Designing an antibody Fv against the DNA-binding protein YwzG

Target sequence: MSQQEMLKGNTETLLLSLLLLEPMYGYQIVKEINTRSSGYFDFKEGTLYPALHRMERDGLIEGRWQNTPGGMRRRYYYITLKGRFVLTDRQAEWQRFSRAMNSVIARSTVQPEG

Starting heavy (VH) and light (VL) chains, each numbered sequentially: VH: EVQLQQSGPELVQPGASVKISCKTSGYSFTDSSMHWVKQSHGKSLEWIGGILPDSGKTSYKQSFKDKATLTVDKSSSTAYMELNSLTSEDSAVYYCATTNGLYWGQGTLVTVSA VL: DILLTQSPAILSVSPGERVSFSCRASQSVIKNLHWFQQRINGSPRLLIEYASRLLSGIPSRFSGSGSGTDFTLTINSVESEDIADYYCQQFLQLPATFGSGTKLEIK

Structure prediction before any mutation:
């Protein structure tokens, strides 16, 4: 399964999780996802910005124009209370999914060490 | 400009209920969550809960779940908080505030007489 | 609930001095820590969001720093209009919680 297929359906959860930590602009989000996933995810701006636009339209995030430390003007995205409710629901569902998957995989006769 | 105008001071007897209003203007009412905060005399601020105006979905601090009820009237761009079964411990200034505390009402003094 | 401990309760300084306010969280709030000013008879006013992001219209003498559990609000040259109570607030985790406040006095 490709990274793009694994990312499908989880984009909002990843973006909301990052924006809960602090507001970020689009390029910063790409860098943070790459760093935190150790390069597993390869987010492109062409995929990112349509997702951000949908999330902003749906009220999950709010964009604000601000200067970066370097003086450039960027659109920073802020998680909303609605976004926090959605994130909480998605995190709970991910935990249930992960436990179920691990239970099935762990029934294999080949067990990983450590 | 954004304004949050709260209803005036309340002097009430123990056991009574009070309903505080927070009328908003200067922004789209459904674009921001509304939060309520208690400030007892000479004490810190305490978050009571929040409401999403478009869905009516609420979240409360556990200690306020049976004390406070948050509602909205979208047609008048007004948020409400009802406090029930008042005691002297409920005497405080109550604030409404938008998302992240960017805009605050002027506060409503509730005094519960002995 | 995440407890926020502010110290000291009262800061007493002369005009023009640098002053720092401390806020310590009972568990990591990462950078989801915000600072409010409240003048006597006034509503709270957001100064700094997400530890260090200064709001538009707030004087540049205000700054914030920290992450995790230890946070600092600094006024690099105190002015008489800065007499107020200062509160930290976290919203990483529901319920939102506030510190007990630090009162700034001018000698």
């Amino acid at each position: 399964m490709s990274q793009q297929e694994m990312l499908k359906g989880n984009t909002e959860t990843l973006l909301l999780s990052l924006l809960l930590l602090e507001p970020m602009y689009g390029y910063q989000i790409v860098k943070e996802i790459n760093t935190r996933s150790s390069g597993y995810f390869d987010f492109k701006e062409g995929t990112l910005y349509p997702a951000l636009h949908r999330m902003e339209r749906d009220g999950l995030i709010e964009g604000r124009w601000q200067n970066t430390p370097g003086g450039m003007r960027r659109r920073y995205y802020y998680i909303t209370l609605k976004g926090r409710f959605v994130l909480t629901d998605r995190q709970a569902e991910w935990q249930r999914f992960s436990r179920a998957m691990n239970s099935v995989i762990a029934r294999s006769t080949v067990q990983p060490e450590g | 400009e954004v304004q949050l105008q709260q209803s005036g001071p309340e002097l009430v007897q123990p056991g009574a209920s009070v309903k505080i209003s927070c009328k908003t203007s200067g922004y789209s009412f459904t674009d921001s969550s509304m939060h309520w905060v208690k400030q007892s005399h000479g004490k810190s601020l305490e978050w009571i809960g929040g409401i999403l105006p478009d869905s009516g979905k609420t979240s409360y601090k556990q200690s306020f779940k049976d004390k406070a009820t948050l509602t909205v009237d979208k047609s008048s761009s007004t948020a409400y908080m009802e406090l029930n079964s008042l005691t002297s411990e409920d005497s405080a200034v109550y604030y409404c505030a938008t998302t992240n505390g960017l805009y605050w009402g002027q506060g409503t003094l509730v005094t519960v007489s002995a | 609930d995440i407890l926020l401990t502010q110290s000291p309760a009262i800061l007493s300084v002369s005009p023009g001095e640098r002053v720092s306010f401390s806020c310590r969280a009972s568990q990591s709030v990462i950078k989801n820590l915000h600072w409010f000013q409240q003048r006597i008879n006034g509503s709270p006013r957001l100064l700094i969001e997400y530890a260090s992001r200064l709001l538009s219209g707030i004087p540049s003498r205000f700054s914030g720093s920290g992450s995790g559990t230890d946070f600092t609000l600094t006024i690099n040259s105190v002015e008489s209009e800065d007499i107020a109570d200062y509160y930290c607030q976290q919203f990483l985790q529901l319920p939102a919680t506030f510190g007990s406040g630090t009162k700034l006095e001018i000698k």

Every structure and every effect on binding described here comes from computation, not experiment.

1. With light Y50I, would the binder be expected to hold the target more firmly? No, far less firmly. Light Tyr50 lies against target Glu22, Pro23 and Tyr78, and with isoleucine no reliable complex emerges. A branched aliphatic side chain probably cannot replace tyrosine's broad face against those rings. The starting design remains the current lead.

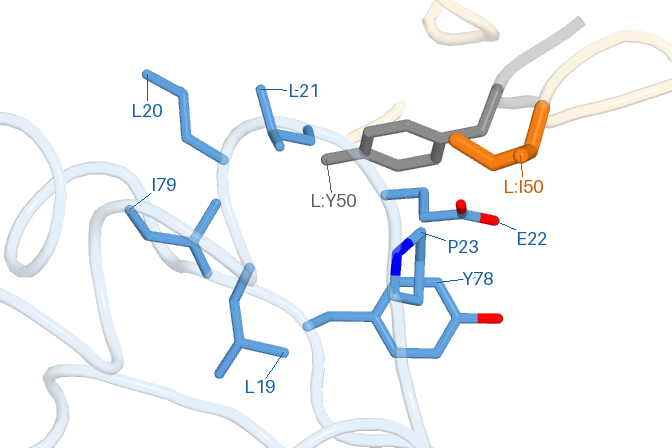
Light Y50I near target Glu22, Pro23 and Tyr78, with the old side chain gray, the new one orange and target residues blue. Only one of the repeated predictions is pictured each time, with dashes for its possible hydrogen bonds; the text goes by what most predictions agree on, which may be fewer bonds.

2. Would heavy K57D with light R53V change predicted binding? Yes, it is far weaker. Heavy Lys57 rests on target Phe85, while light Arg53 touches target Pro23 and Tyr76 and hydrogen-bonds to Gln66. The variant cannot be placed with confidence. Both substitutions shorten a long side chain and remove positive charge, so either could be responsible.

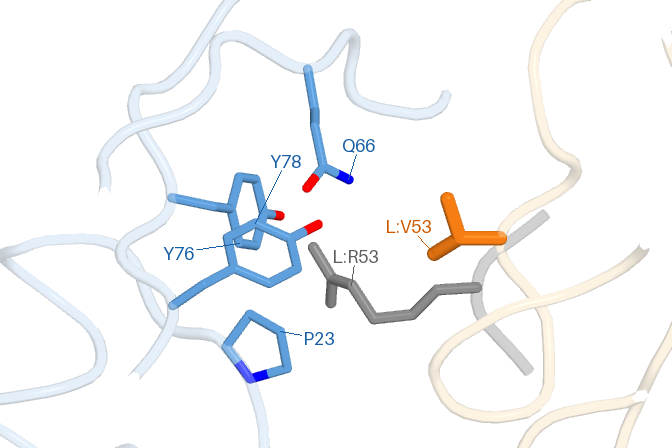
Light R53V near target Pro23, Gln66, Tyr76 and Tyr78.

3. Is predicted binding better after heavy S33N, light Y50F and light Q93F? No, it is far worse. Heavy Ser33, beside target Leu81, grows; light Tyr50 loses its hydroxyl; and light Gln93, which only grazes target Arg84, becomes aromatic. With no dependable structure, the damage cannot be traced to any one of them.

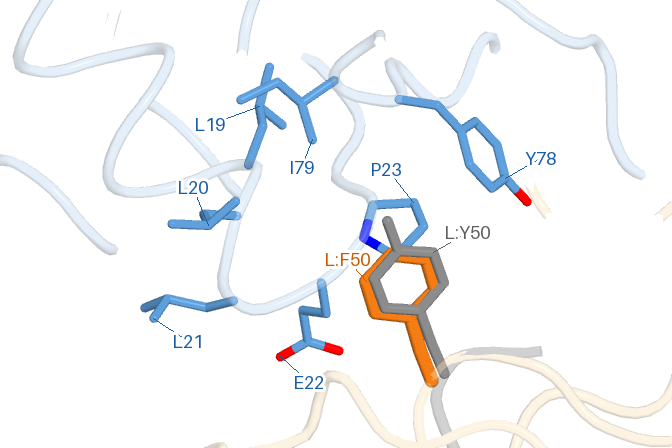
Light Y50F near target Glu22, Pro23 and Tyr78.

4. Do heavy S33D, light I30K and light E49I rate as positive, negative or null for predicted affinity? Strongly negative. No convincing complex forms. Charges replace neutral residues beside target Leu81 and Leu21, while isoleucine cannot make light Glu49's salt bridge to target Arg64 or its hydrogen bond to Tyr78. Each is a plausible cost.

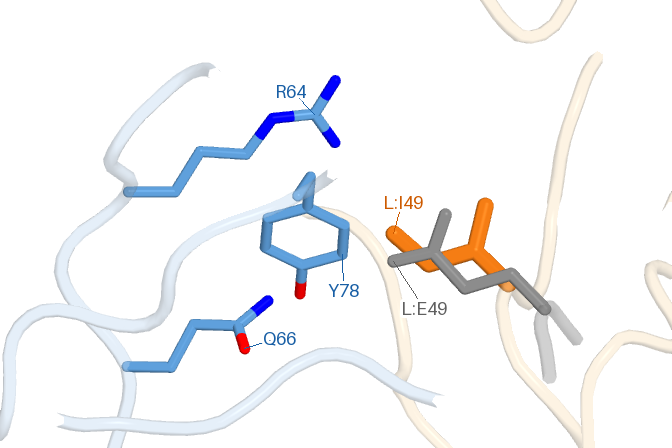
Light E49I near target Arg64, Gln66 and Tyr78.

5. Should heavy T99E with light L92F give a firmer hold? Yes, the predicted hold is firmer. Heavy Thr99 has no lasting contact, but glutamate reaches target Thr80 and Leu81 and hydrogen-bonds to the Leu81 backbone. Light Phe92 covers target Leu21 as well as Leu20, though leucine's backbone hydrogen bond to Arg84 is lost. Either gain could matter, and both substitutions enter the current lead.

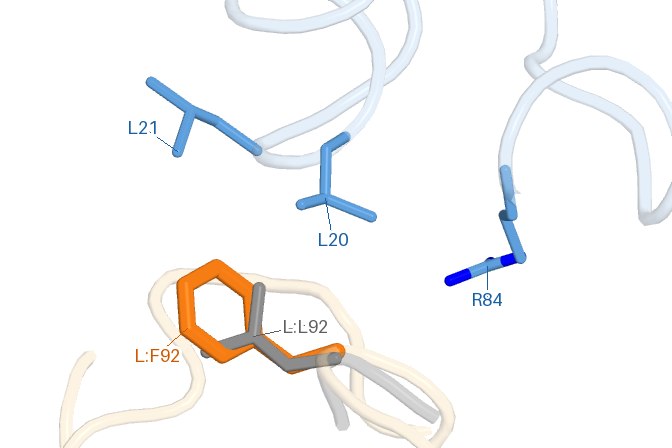
Light L92F near target Leu20, Leu21 and Arg84.

6. Would heavy K57Q with light Y50L bind any differently from the current lead? Yes, far more weakly in the prediction. In the lead, heavy Lys57 touches target Phe85 and pairs with Asp89, a salt bridge that neutral glutamine cannot form. The variant has no trustworthy pose. Given trial 1, losing light Tyr50's ring may be explanation enough.

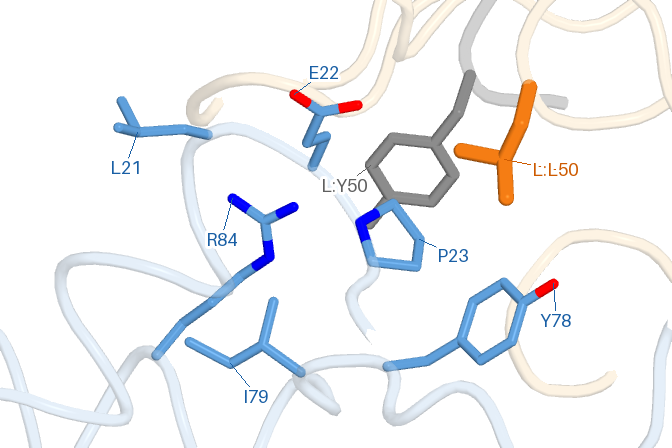
Light Y50L near target Glu22, Pro23 and Tyr78.

7. Do heavy S59Y, heavy E99S and light K31P improve modelled binding? No, they make it far worse. Heavy Tyr59 keeps serine's contact with target Phe85 and adds hydrogen bonds to its backbone and to Asp89, while light Pro31 still touches target Glu22. But heavy Ser99 loses glutamate's grip on target Thr80 and Leu81, and heavy Ser33 and Leu52 also leave Leu81. Uncovering that leucine may outweigh the new bonds.

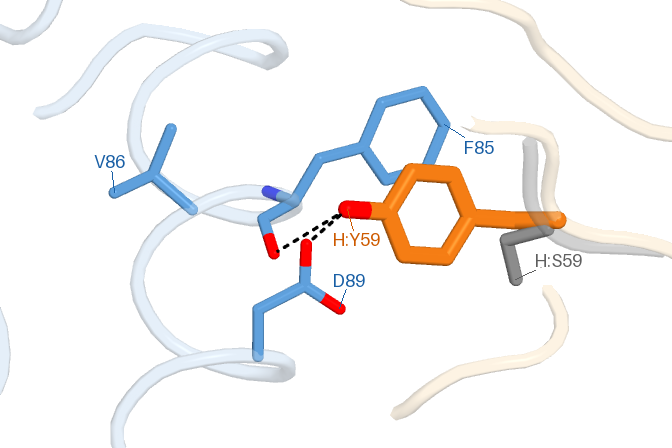
Heavy S59Y near target Phe85, Val86 and Asp89, with the old binder laid onto the new pose.

8. Is heavy N100F positive, negative or null for computed affinity? Positive. Asparagine merely brushes target Arg64, whereas phenylalanine lies across target Glu62, Arg64, Tyr78, Ile79 and Thr80. Light Phe91 loses a contact with target Leu81, but covering this strand surface with a large, flat ring apparently more than compensates. The substitution joins the current lead.

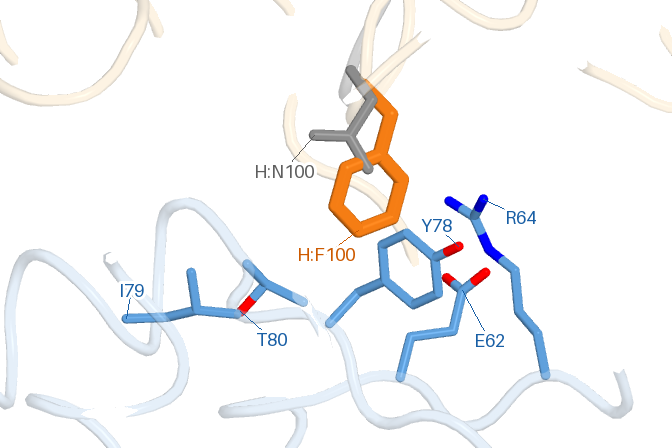
Heavy N100F near target Glu62, Arg64, Tyr78, Ile79 and Thr80.

9. Would heavy S33V with light E49T be expected to tighten the hold? No, it loosens greatly. No credible pose is found. Valine adds bulk beside target Leu81, and threonine lacks the charge and reach with which light Glu49 engages target Arg64 and Tyr78. This trial cannot separate the two effects.

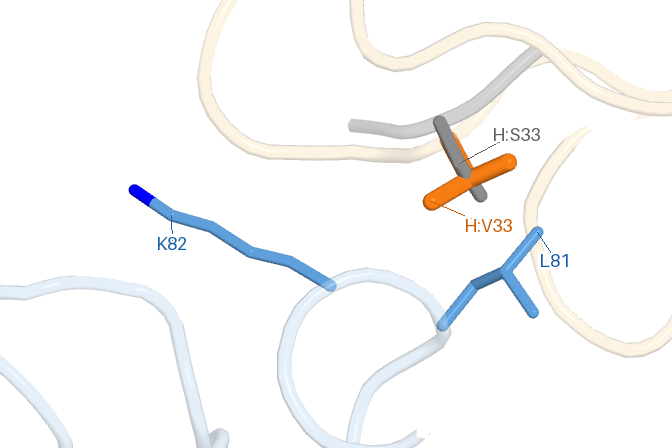
Heavy S33V near target Leu81 and Lys82.

10. Would light N32P with light R53Q alter predicted binding? Yes, it is weaker. Light Pro32 touches target Leu21 but gives up asparagine's hydrogen bond to the Leu20 backbone. Light Gln53 hydrogen-bonds to target Tyr78 but loses arginine's contacts with Pro23, Gln66 and Tyr76. A new salt bridge from heavy Asp54 to target Lys82 evidently does not cover these losses.

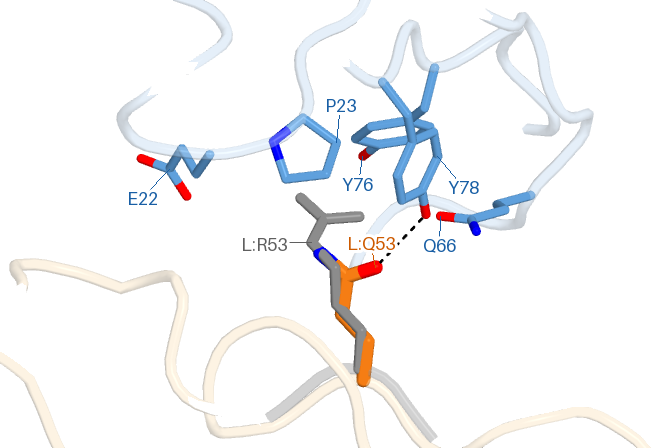
Light R53Q near target Pro23, Gln66, Tyr76 and Tyr78.

11. Is modelled binding better after heavy L52V, heavy S59E and light F91M? Not better; it is about the same. Heavy Val52 still meets target Leu81, Lys82 and Phe85, heavy Glu59 still meets Phe85, and light Met91 keeps its packing and backbone hydrogen bond with Arg84. Heavy Asp54 again pairs with target Lys82, without evident benefit. The current lead stands.

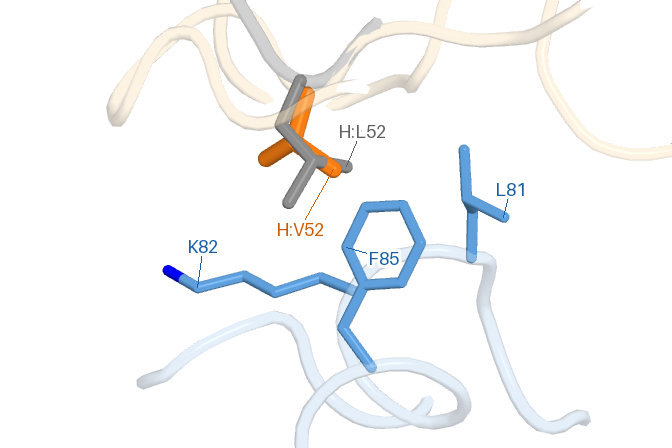
Heavy L52V near target Leu81, Lys82 and Phe85.

12. How do heavy M34V, light I30A and light S52N rate for predicted affinity? Positive. Heavy residue 34 and light residue 52 make no stable target contact before or after. Light Ala30 still touches target Leu21, and neighboring light Lys31 gains a backbone-to-backbone hydrogen bond with that leucine. A smaller side chain may let the loop settle closer, though no substitution is isolated. All three enter the current lead.

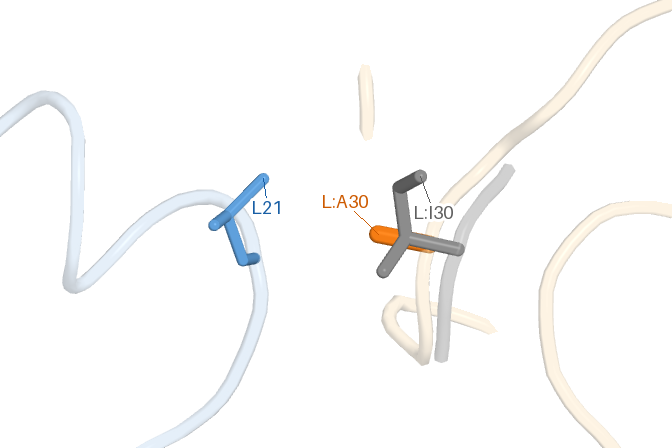
Light I30A near target Leu21.

13. With heavy D54E and light F91M, should the binder hold on more firmly? No, it is predicted to hold about as before. The longer heavy Glu54 turns a glancing contact with target Lys82 into a salt bridge, perhaps too exposed to water to add much. Light Met91 keeps its backbone hydrogen bond to target Arg84 but loses the packing, as light Phe92 and Leu94 pick up contacts there. Neither substitution is kept.

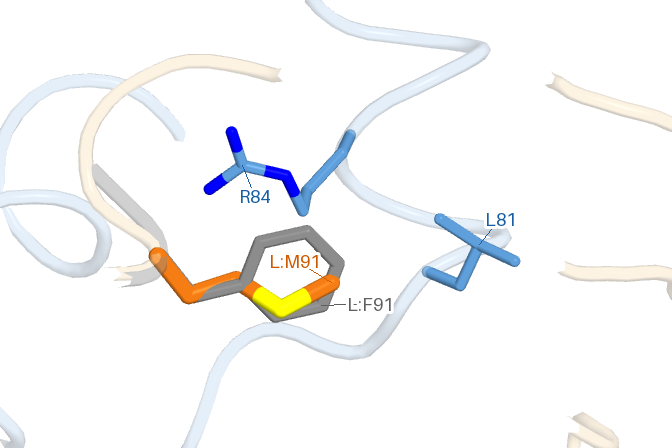
Light F91M near target Leu81 and Arg84.

14. Would heavy K57L, T58F and L102E change computed binding? No, hardly at all. Heavy Leu57 rests on target Phe85 as lysine does, suggesting that hydrocarbon serves here without a charge. Heavy residue 58 still only skims Phe85. Heavy Glu102 loses leucine's faint contact with target Arg64, and heavy Phe100 leaves target Ile79. The current lead is unchanged.

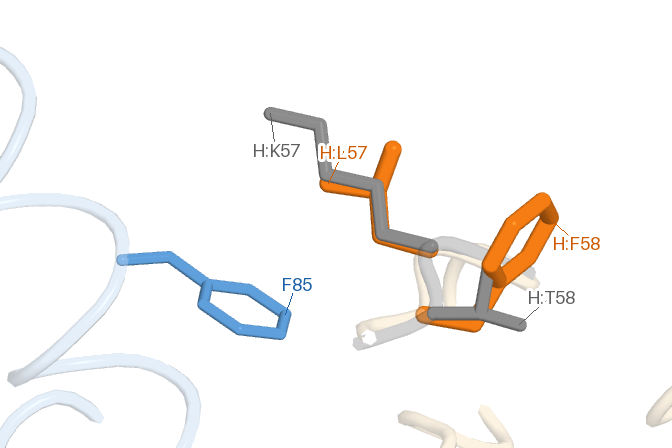
Heavy K57L and T58F near target Phe85.

15. Is predicted binding better after light N32Y? No, it is far worse. Tyrosine lies against target Leu20 but loses asparagine's hydrogen bond to its backbone. Proline loses the same bond in trial 10, so this site appears to need a compact hydrogen-bond donor more than extra nonpolar surface.

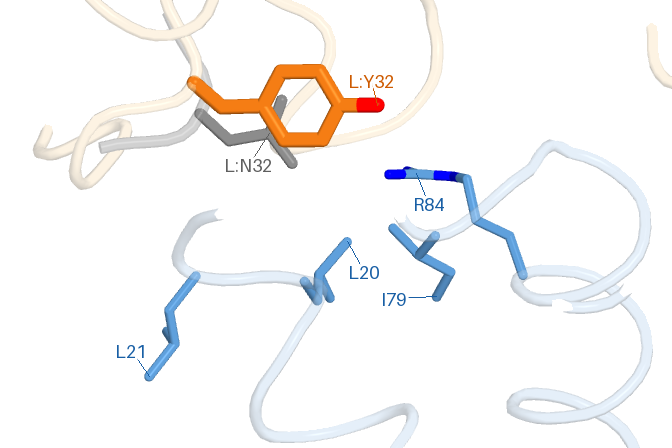
Light N32Y near target Leu20, Leu21, Ile79 and Arg84.

16. Is heavy S33V alone positive, negative or null for modelled affinity? Negative. Valine adds target Lys82 and Phe85 to serine's contact with Leu81, and some other binder residues gain contacts too. However, heavy Leu52 leaves target Leu81, heavy Lys57 leaves Phe85 and heavy Glu99 leaves Thr80, which suggests crowding. The drop is milder than in trial 9, hinting that light E49T does harm there, although the leads differ.

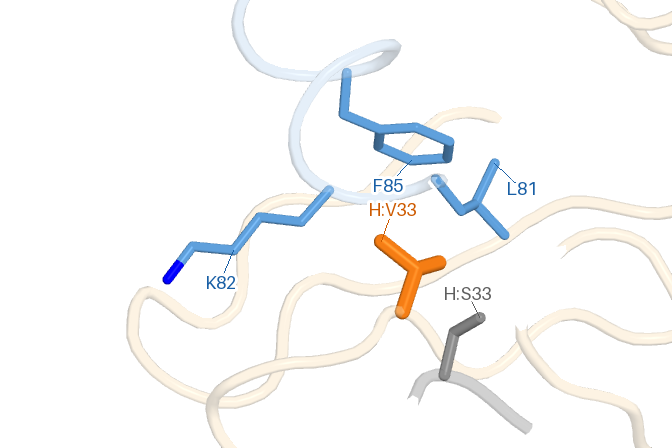
Heavy S33V near target Leu81, Lys82 and Phe85.

17. Would light F91M alone be expected to give a firmer hold? No, about the same hold. The backbone hydrogen bond to target Arg84 survives, as it needs no particular side chain. Phenylalanine's packing there is lost, apparently offset by a backbone hydrogen bond from light Phe92 and packing by light Leu94. The substitution is not kept.

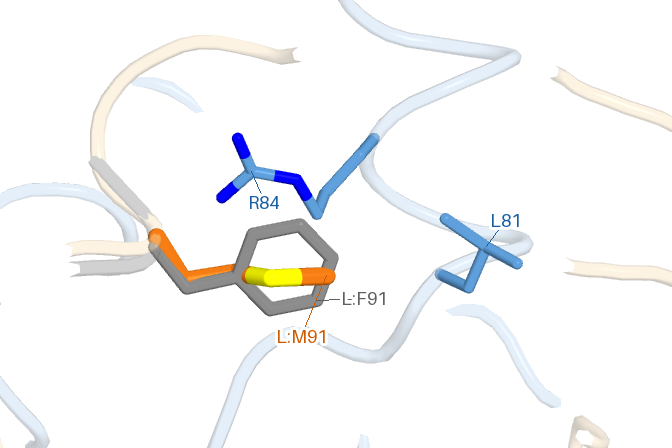
Light F91M near target Leu81 and Arg84.

18. Would heavy S33A bind any differently from the current lead? No, essentially no differently in the prediction. Alanine touches target Leu81 just as serine does. Since every variant with asparagine, aspartate or valine here fares worse, small size seems to matter more than the hydroxyl. The lead keeps serine.

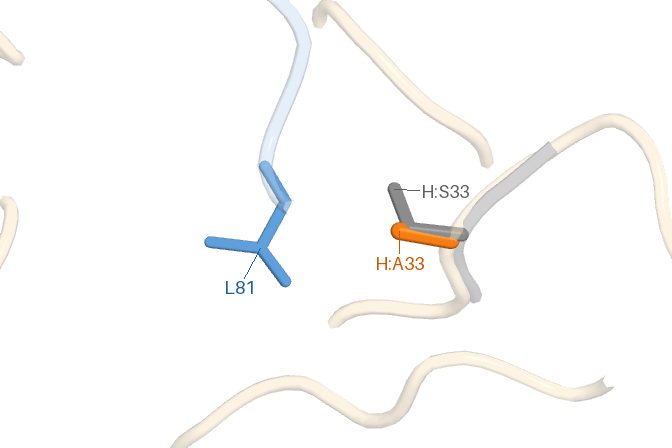
Heavy S33A near target Leu81.

The best design is the lead from trial 12, carrying heavy M34V, T99E and N100F and light I30A, S52N and L92F. It has a confidently modelled interface and is predicted to bind far better than the start.

Final sequences: VH: EVQLQQSGPELVQPGASVKISCKTSGYSFTDSSVHWVKQSHGKSLEWIGGILPDSGKTSYKQSFKDKATLTVDKSSSTAYMELNSLTSEDSAVYYCATEFGLYWGQGTLVTVSA VL: DILLTQSPAILSVSPGERVSFSCRASQSVAKNLHWFQQRINGSPRLLIEYANRLLSGIPSRFSGSGSGTDFTLTINSVESEDIADYYCQQFFQLPATFGSGTKLEIK

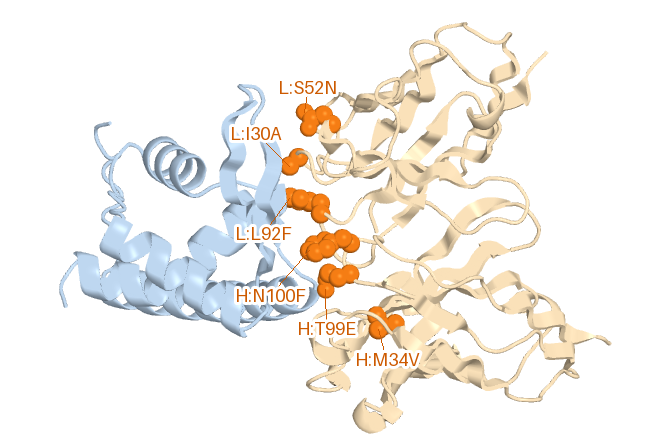
The whole final complex, with the target pale blue, the binder pale orange and side chains that differ from the start as orange spheres.

On the target's strands, the predictions favor an aromatic ring at heavy 100 over Glu62, Arg64, Tyr78 and Ile79, with light Glu49 engaging Arg64 and Tyr78. Around target Pro23, they favor keeping light Tyr50 and the long, hydrogen-bonding light Arg53. Target Leu20 and Leu21 seem to want nonpolar cover together with bonds to their backbone, supplied by light Ala30, Lys31, Asn32 and Phe92. Target Leu81 suits a small residue at heavy 33, a hydrophobic one at heavy 52 and a glutamate reaching its backbone from heavy 99. The support for Glu49, Arg53, Ala30, Phe92 and Glu99 comes only from combined substitutions.

Light 91 can be phenylalanine or methionine, and heavy 57 and 59 allow some variety beside target Phe85, while a salt bridge to target Lys82 brings no clear gain. The predictions weigh against bulk at heavy 33, aliphatic replacements for light Tyr50, and trading light Asn32's hydrogen bond for packing.